# Redesigning a minibinder for a Pseudomonas tail fiber assembly protein

The target is a tail fiber assembly protein from Pseudomonas.

Target sequence: MRTIYAQLTADNKILNWFLSPQDPEYWPGIVEMQEDDQRFLNWLNPPVDAIAVQSAILAGLTQTATAQKLALADRISTLNDSVRLQLVTPEETLELPLRIAQLESWQAYAVYLGRVTGQDGWPSEVEWPEQPATGLELPAHGMGESSA

Starting binder: GLSKKDLSKPEYIKIAMDIAEEILEYAKKRGIKDFVNGKGKKRPPIAIYFDKNRRIVVQVSPSKEMKDLAKKIADSFKKVIPDAEVIIKTFKN

The two are predicted to dock like this:
């Protein structure tokens, strides 16, 4: 059983730890503990941080919703231009109301995503809003789209 | 950061602790003198520790000789633990 010297944060988490005693003036919050101390075991094998995990999921879903909203708004703008300029095709005439409905669904989804961190169960028991089933086919984030 | 190739956190850390103890005993036997900072406070010339992100930190007195030693220490850790993240720092004056 080794003795360690751990500098603790105010939340009793290990910031830094050493194999030898350290000067508390240089390393404020330094305490002696054994390697079987639960705080050291948590440093070795951190418990899953529910806030970090759920926040990462929320960020990804929010990014997807933003991309869909922007792309749908741009497509609707182009379809409106085609009507105004008398360039619209029959297919585009049918497309316009569908894109408007899709945009409304993604807008609603984005609104509910913005409320996720306010749920009583956050971050342990999250109720995820249902993502719209349809939208524009967009390239994957970063690189990755190949063919067309 | 640690990868899926890190076979076991306890095994990795035990190896790193053994290496650090060896290096610190070597430094003590060589009689490497305490560093005195700009406020006159003595410090050990070297500290090897582990931070919250499970990085190995080698912190040394601000001299060329100690910085060169820190680099050799970091290389020694990486030879034994190739996936180790080792950071070199210097003590402030």
């Amino acid at each position: 059983m080794r003795t360690i010297y751990a500098q603790l944060t105010a939340d009793n988490k290990i910031l830094n730890w050493f194999l030898s005693p350290q000067d508390p003036e240089y390393w404020p919050g330094i305490v002696e503990m054994q390697e079987d101390d639960q705080r050291f075991l948590n440093w070795l094998n951190p418990p899953v941080d529910a806030i970090a995990v759920q926040s990462a999921i929320l960020a990804g879903l929010t990014q997807t919703a933003t991309a869909q909203k922007l792309a749908l708004a741009d497509r609707i703008s182009t379809l409106n231009d085609s009507v105004r300029l008398q360039l619209v095709t029959p297919e585009e005439t049918l497309e316009l109301p569908l894109r408007i409905a899709q945009l409304e669904s993604w807008q609603a989804y984005a609104v509910y995503l913005g409320r996720v961190t306010g749920q009583d169960g956050w971050p342990s028991e999250v109720e995820w809003p249902e993502q719209p089933a349809t939208g524009l086919e967009l390239p994957a984030h970063g690189m990755g789209e190949s063919s067309a | 950061g640690l990868s899926k190739k890190d076979l076991s956190k306890p095994e990795y850390i035990k190896i790193a602790m053994d290496i650090a103890e060896e290096i610190l005993e070597y430094a003590k036997k060589r009689g490497i003198k305490d560093f005195v900072n700009g406020k006159g406070k003595k410090r050990p010339p070297i500290a090897i520790y582990f931070d919250k992100n499970r990085r190995i930190v080698v912190q040394v007195s601000p001299s060329k000789e100690m910085k060169d030693l820190a680099k050799k220490i970091a290389d020694s850790f990486k030879k034994v633990i190739p996936d180790a993240e080792v950071i070199i720092k210097t003590f402030k004056n």

Every structure and outcome below is a computed prediction, and none has been measured in the lab.

## 1. K9N, K41L and F50Q

Q: The binder's Lys9 has no steady contact, while its Lys41 forms salt bridges with target Asp23 and Glu25. Its Phe50 pairs backbones with target Trp17 and rests against both Trp17 and Trp43. With K9N, K41L and F50Q, would the predicted hold be firmer?

A: No, less firm. Leu41 loses the salt bridges, and Asn9 stays uninvolved. Gln50 keeps the old contacts and adds a hydrogen bond to Trp17, but binder Ile13 and Met17 shed contacts. Lost charge pairing or a polar group beside the tryptophans could be responsible.

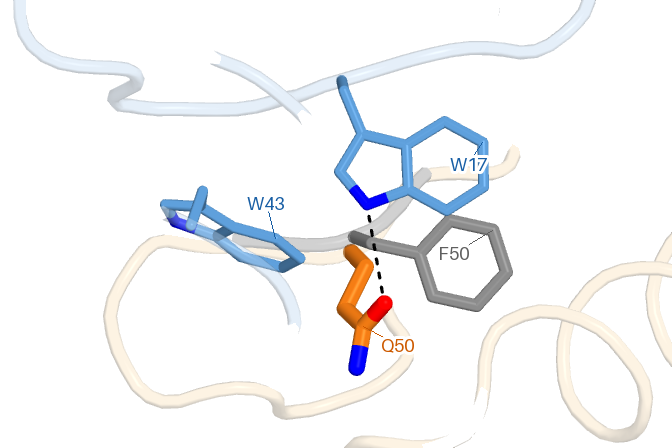
F50Q beside target Trp17 and Trp43, with the old side chain gray, the new one orange and target residues blue. Throughout, dashed lines are the polar contacts of just the one model drawn; some don't hold up in repeat predictions, and the text doesn't count them.

## 2. M17L

Q: Met17, on the binder's first helix, lies against target Arg2, Trp17 and Leu19. Is M17L predicted to make a poorer binder than the running best?

A: Yes, much poorer. No reliable bound arrangement emerges. Leucine is also hydrophobic, but its branched shape may fit badly where slender methionine can bend.

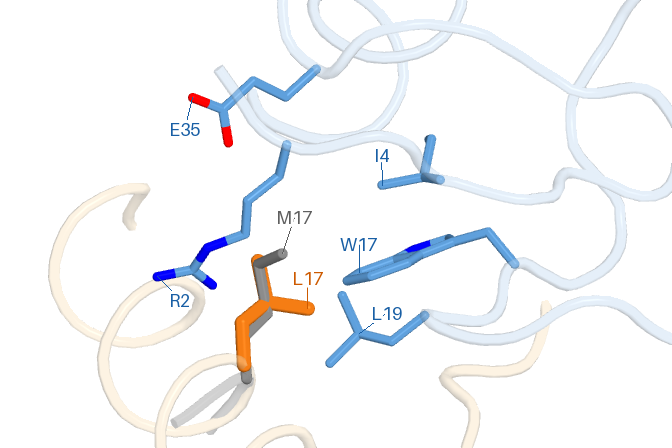
M17L with target Arg2, Ile4, Trp17, Leu19 and Glu35.

## 3. F50L

Q: Phe50, on the binder's first strand, touches target Trp17 and Trp43. Does the F50L candidate bind more tightly or more loosely in the prediction?

A: Far more loosely, and its placement on the target is uncertain. Leucine probably offers the tryptophans too little flat surface to replace an aromatic ring.

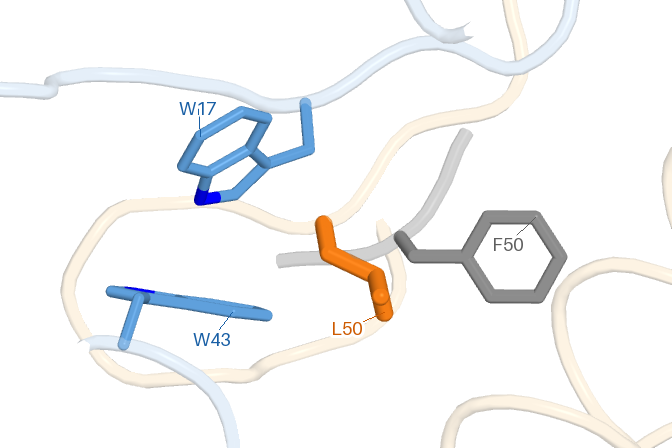
F50L near target Trp17 and Trp43.

## 4. F50Y

Q: F50Y adds a hydroxyl to the binder ring that meets those two tryptophans. Real talk, is that bad news for predicted binding?

A: Yes, it suffers badly, with no trustworthy complex. A ring alone seems insufficient: the hydroxyl may lack room or a hydrogen-bonding partner.

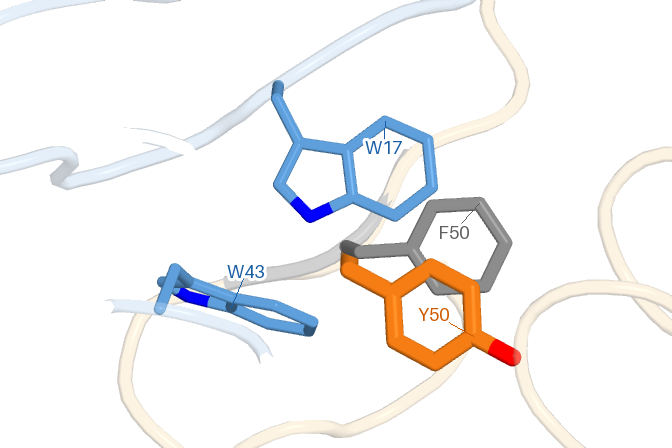
F50Y alongside target Trp17 and Trp43.

## 5. M17E, F50L and D51S

Q: Binder Met17 and Phe50 share target Trp17, and binder Asp51 has a backbone hydrogen bond to target Trp43. Had the binder carried M17E, F50L and D51S, would we expect a firmer grip?

A: No, a far weaker one, without a dependable binding position. F50L is already costly alone, so the other changes cannot be judged, though glutamate seems an awkward neighbor for Trp17 and Leu19.

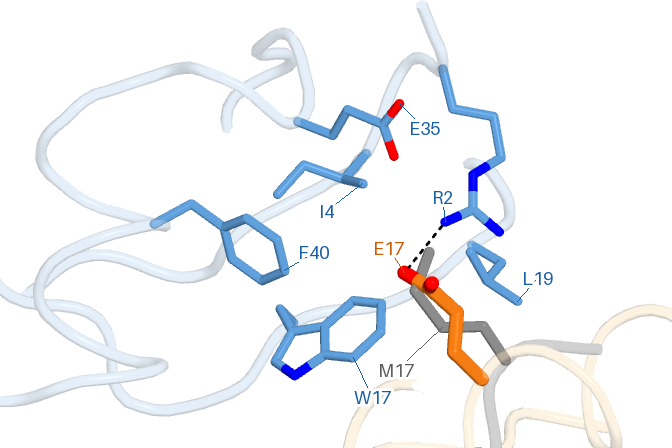
M17E amid target Arg2, Trp17, Leu19 and Phe40.

## 6. A27L, F35L and R43K

Q: Ala27 and Phe35, in the binder's first two helices, make no lasting target contact, while its loop residue Arg43 leans on target Tyr26. Do A27L, F35L and R43K give a poorer predicted binder?

A: No, a much better one, which becomes the running best. None of the new residues touches the target steadily here, and some contacts vanish, including binder Lys41's salt bridge with target Glu25. The contacts do not explain the gain. The leucines might improve the binder's own packing, but no single change can be credited.

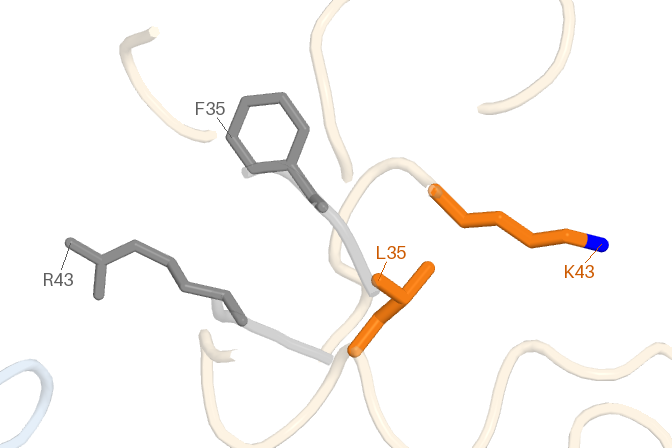
R43K and F35L, with the old binder laid onto the new pose and no target residue close enough to draw.

## 7. M17Y, E21L and N37H

Q: Binder Met17 now touches target Arg2, Trp17, Leu19 and Phe40. Binder Glu21 forms a salt bridge with Arg2, and binder Asn37 grazes target Pro21, Gln22 and Asp23. Do M17Y, E21L and N37H tighten or loosen modelled binding?

A: They loosen it greatly. Tyr17 keeps its neighbors except Phe40, Leu21 trades Arg2 for Leu19, and His37 settles against Pro21. The lost salt bridge and the bulkier residue at 17 are both plausible causes.

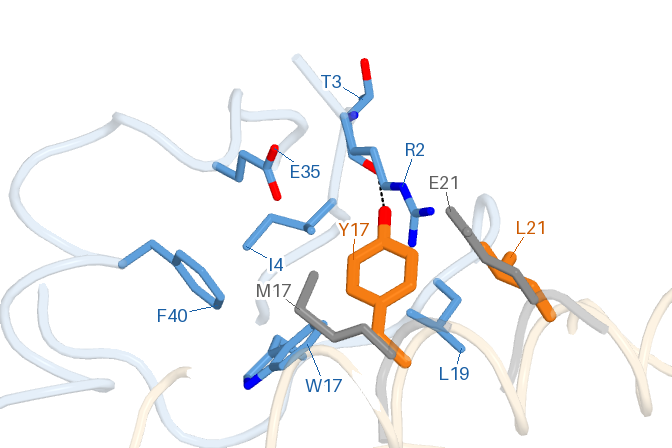
M17Y and E21L around target Arg2, Trp17, Leu19 and Phe40.

## 8. F50K

Q: Binder Phe50 still sits against target Trp17 and Trp43. Is F50K bad news for predicted binding?

A: Yes, very bad, and the model cannot place the binder with confidence. Lysine can pair with aromatic rings, but here it probably puts a charge where a nonpolar ring fits better.

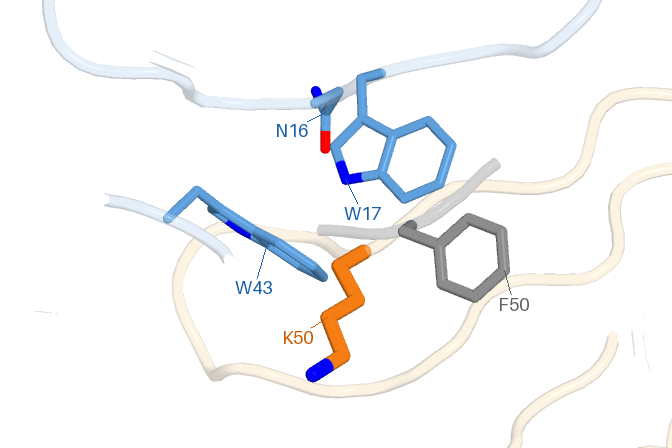
F50K laid onto the earlier design's pose, near target Asn16, Trp17 and Trp43.

## 9. K14M, E21D and F50L

Q: Binder Lys14 brushes target Arg2 and Leu44, Glu21 pairs with that arginine, and Phe50 meets the tryptophans. Would K14M, E21D and F50L make the computed hold firmer?

A: No, much less firm. Met14 reaches target Phe40, while Asp21 touches Leu19 and loses the salt bridge, perhaps because it is too short. Leu50 keeps both tryptophan contacts this time, but binder Asp51 loses its hydrogen bond to target Trp43. Touching the same residues need not mean fitting them equally well.

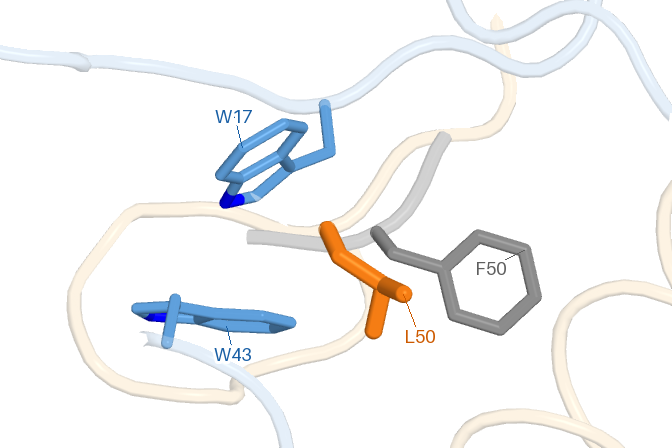
F50L next to target Trp17 and Trp43.

## 10. I13L, E21A and R54Y

Q: Binder Ile13 rests on target Trp43 and Leu44, and Glu21 pairs with target Arg2. Arg54, on the binder's second strand, also lies against Trp43 and Leu44 and hydrogen-bonds to their backbones. Is the I13L, E21A and R54Y candidate expected to be a poorer binder?

A: Yes, poorer. Leu13 adds contact with target Trp17, but Ala21 cannot form the salt bridge. Tyr54 holds only Trp43, and binder Pro10 also lets go of Leu44. Together, these losses probably outweigh the added packing.

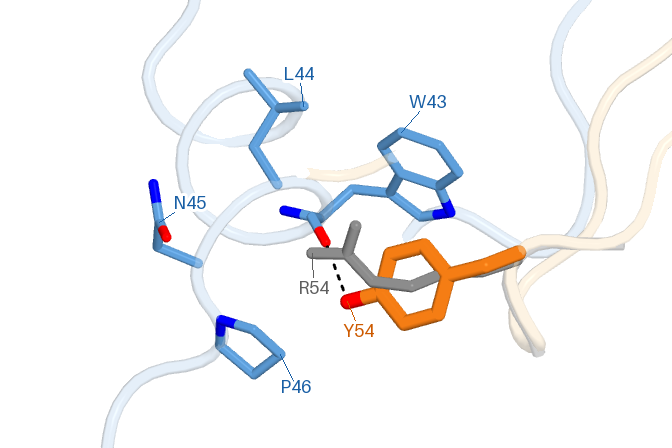
R54Y by target Trp43, Leu44, Asn45 and Pro46.

## 11. A47S, F50M and K52Q

Q: Binder Ala47 skims target Phe18 and Trp27, Phe50 meets the tryptophans at 17 and 43, and Lys52 pairs backbones with target Leu15. With A47S, F50M and K52Q, is predicted binding tighter or looser?

A: Looser. Ser47 nestles against Phe18 and hydrogen-bonds to target Gln22, while Met50 and Gln52 preserve the old contacts. Binder Asp51 again loses its bond to Trp43. The missing phenylalanine is a likely cause, though this candidate does not isolate it.

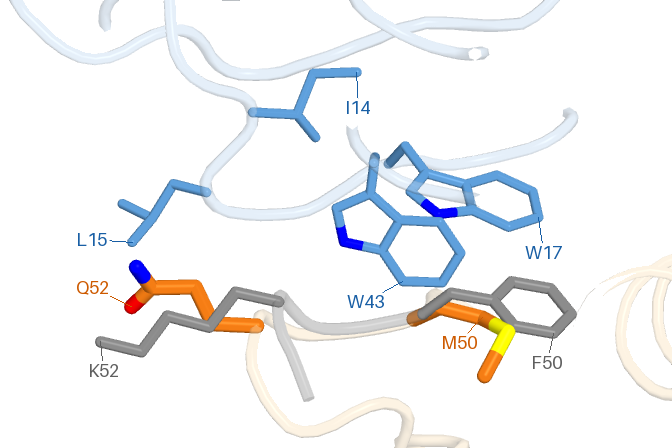
F50M and K52Q with target Ile14, Leu15, Trp17 and Trp43.

## 12. R54K

Q: Binder Arg54 lies along target Trp43 and Leu44, hydrogen-bonding to both backbones. Does R54K spell trouble for predicted binding?

A: No, binding improves, and this becomes the running best. Lys54 keeps both packing contacts, but only the hydrogen bond to Leu44. Its slimmer, still positive tip may suit this end of the target's helix better, though the contacts alone do not explain the gain.

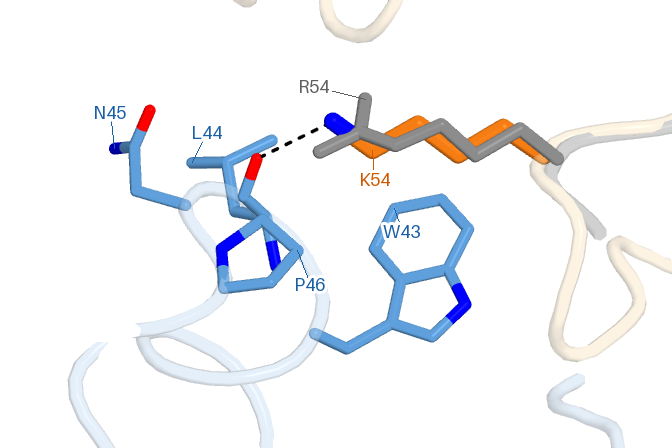
R54K beside target Trp43, Leu44, Asn45 and Pro46.

## 13. E65K

Q: Glu65, in the binder's third helix, has no stable target contact. Would E65K give a firmer predicted hold?

A: No, about as firm as before, so it is not kept. Lys65 also stays clear of the target, which probably explains why reversing the charge matters so little.

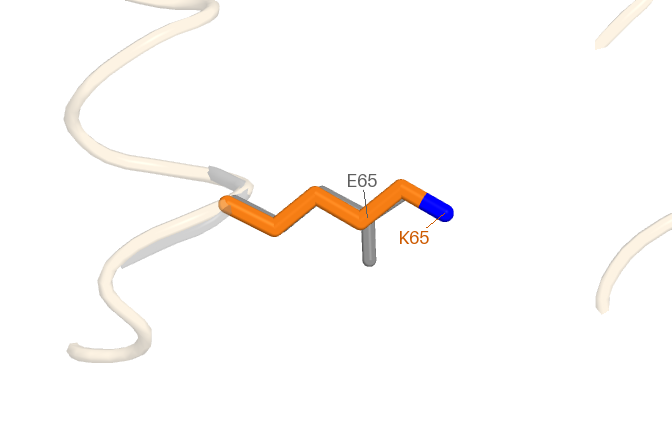
E65K, with no target residue near enough to draw.

## 14. N37I

Q: Asn37, in the binder's second helix, just grazes target Asp23. Is N37I a poorer binder in the model?

A: No, an equivalent one, and the running best stands. Ile37 grazes the same residue, a contact apparently too marginal for polarity to matter.

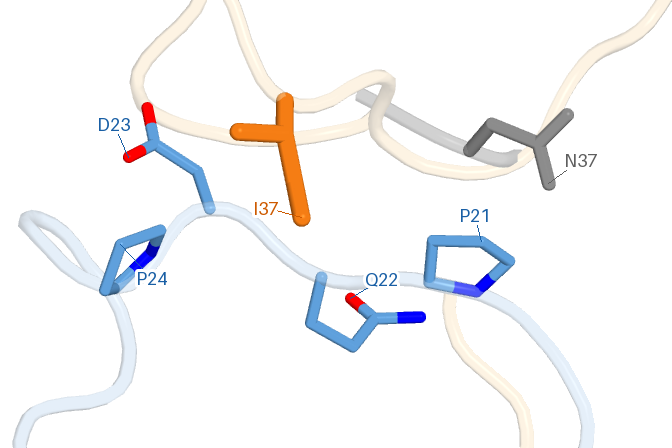
N37I near target Pro21, Gln22, Asp23 and Pro24, with the old binder laid onto the new pose.

## 15. I23A, D68K and S76A

Q: Ile23 in the binder's first helix, and Asp68 and Ser76 in its third, have no persistent target contacts. Do I23A, D68K and S76A tighten or loosen predicted binding?

A: Neither; it is about the same, and the changes are dropped. The new residues stay off the interface, and binder Pro10's loss of contact with target Leu44 seems to cost little.

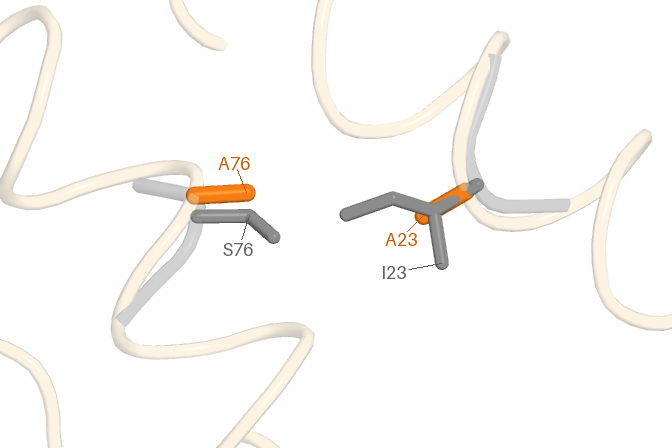
I23A and S76A, with no target residue close enough to draw.

## What this target wants

The best design is candidate 12, carrying A27L, F35L, R43K and R54K. It is predicted to bind far better than the starting binder, with a confidently modelled interface.

Final binder: GLSKKDLSKPEYIKIAMDIAEEILEYLKKRGIKDLVNGKGKKKPPIAIYFDKNKRIVVQVSPSKEMKDLAKKIADSFKKVIPDAEVIIKTFKN

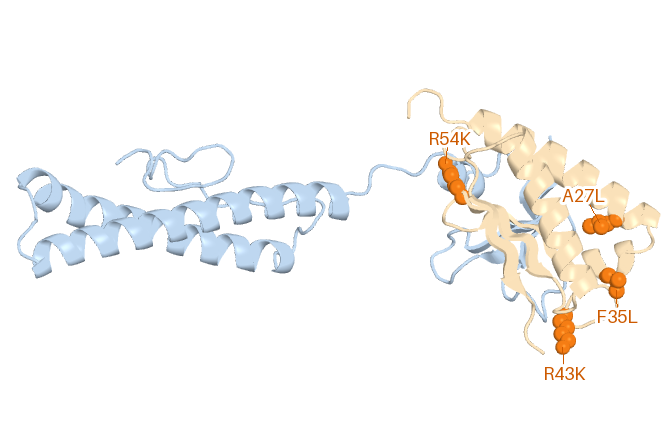
The whole final complex, with the target pale blue, the binder pale orange and side chains that differ from the start as orange spheres.

The predictions favor a binder strand that pairs backbones with target Leu15 and Trp17, through binder positions 52 and 50. Phenylalanine is the preferred side chain at 50, against target Trp17 and Trp43. Leucine, tyrosine and lysine each fare far worse alone, and candidates containing methionine or glutamine also lose ground.

On the binder's first helix, the predictions favor flexible, unbranched Met17 against target Trp17 and Leu19. Asp18 and Glu21 pair with target Arg2. Avoid branching at 17, and be wary of shortening or neutralizing Glu21: every candidate that does so falls behind, though always with other changes present.

At target Trp43 and Leu44, the favored design uses hydrophobic Ile13 and prefers lysine to arginine at 54. Binder Tyr49 covers target Asn16, Phe18 and Trp27, while binder Lys43, Pro44 and Phe91 meet target Tyr26 in the final model. The changes at 27, 35 and 43 are best kept as a set, since their benefit is only seen together. The changes tried at 37 alone and in the third helix bring no predicted gain.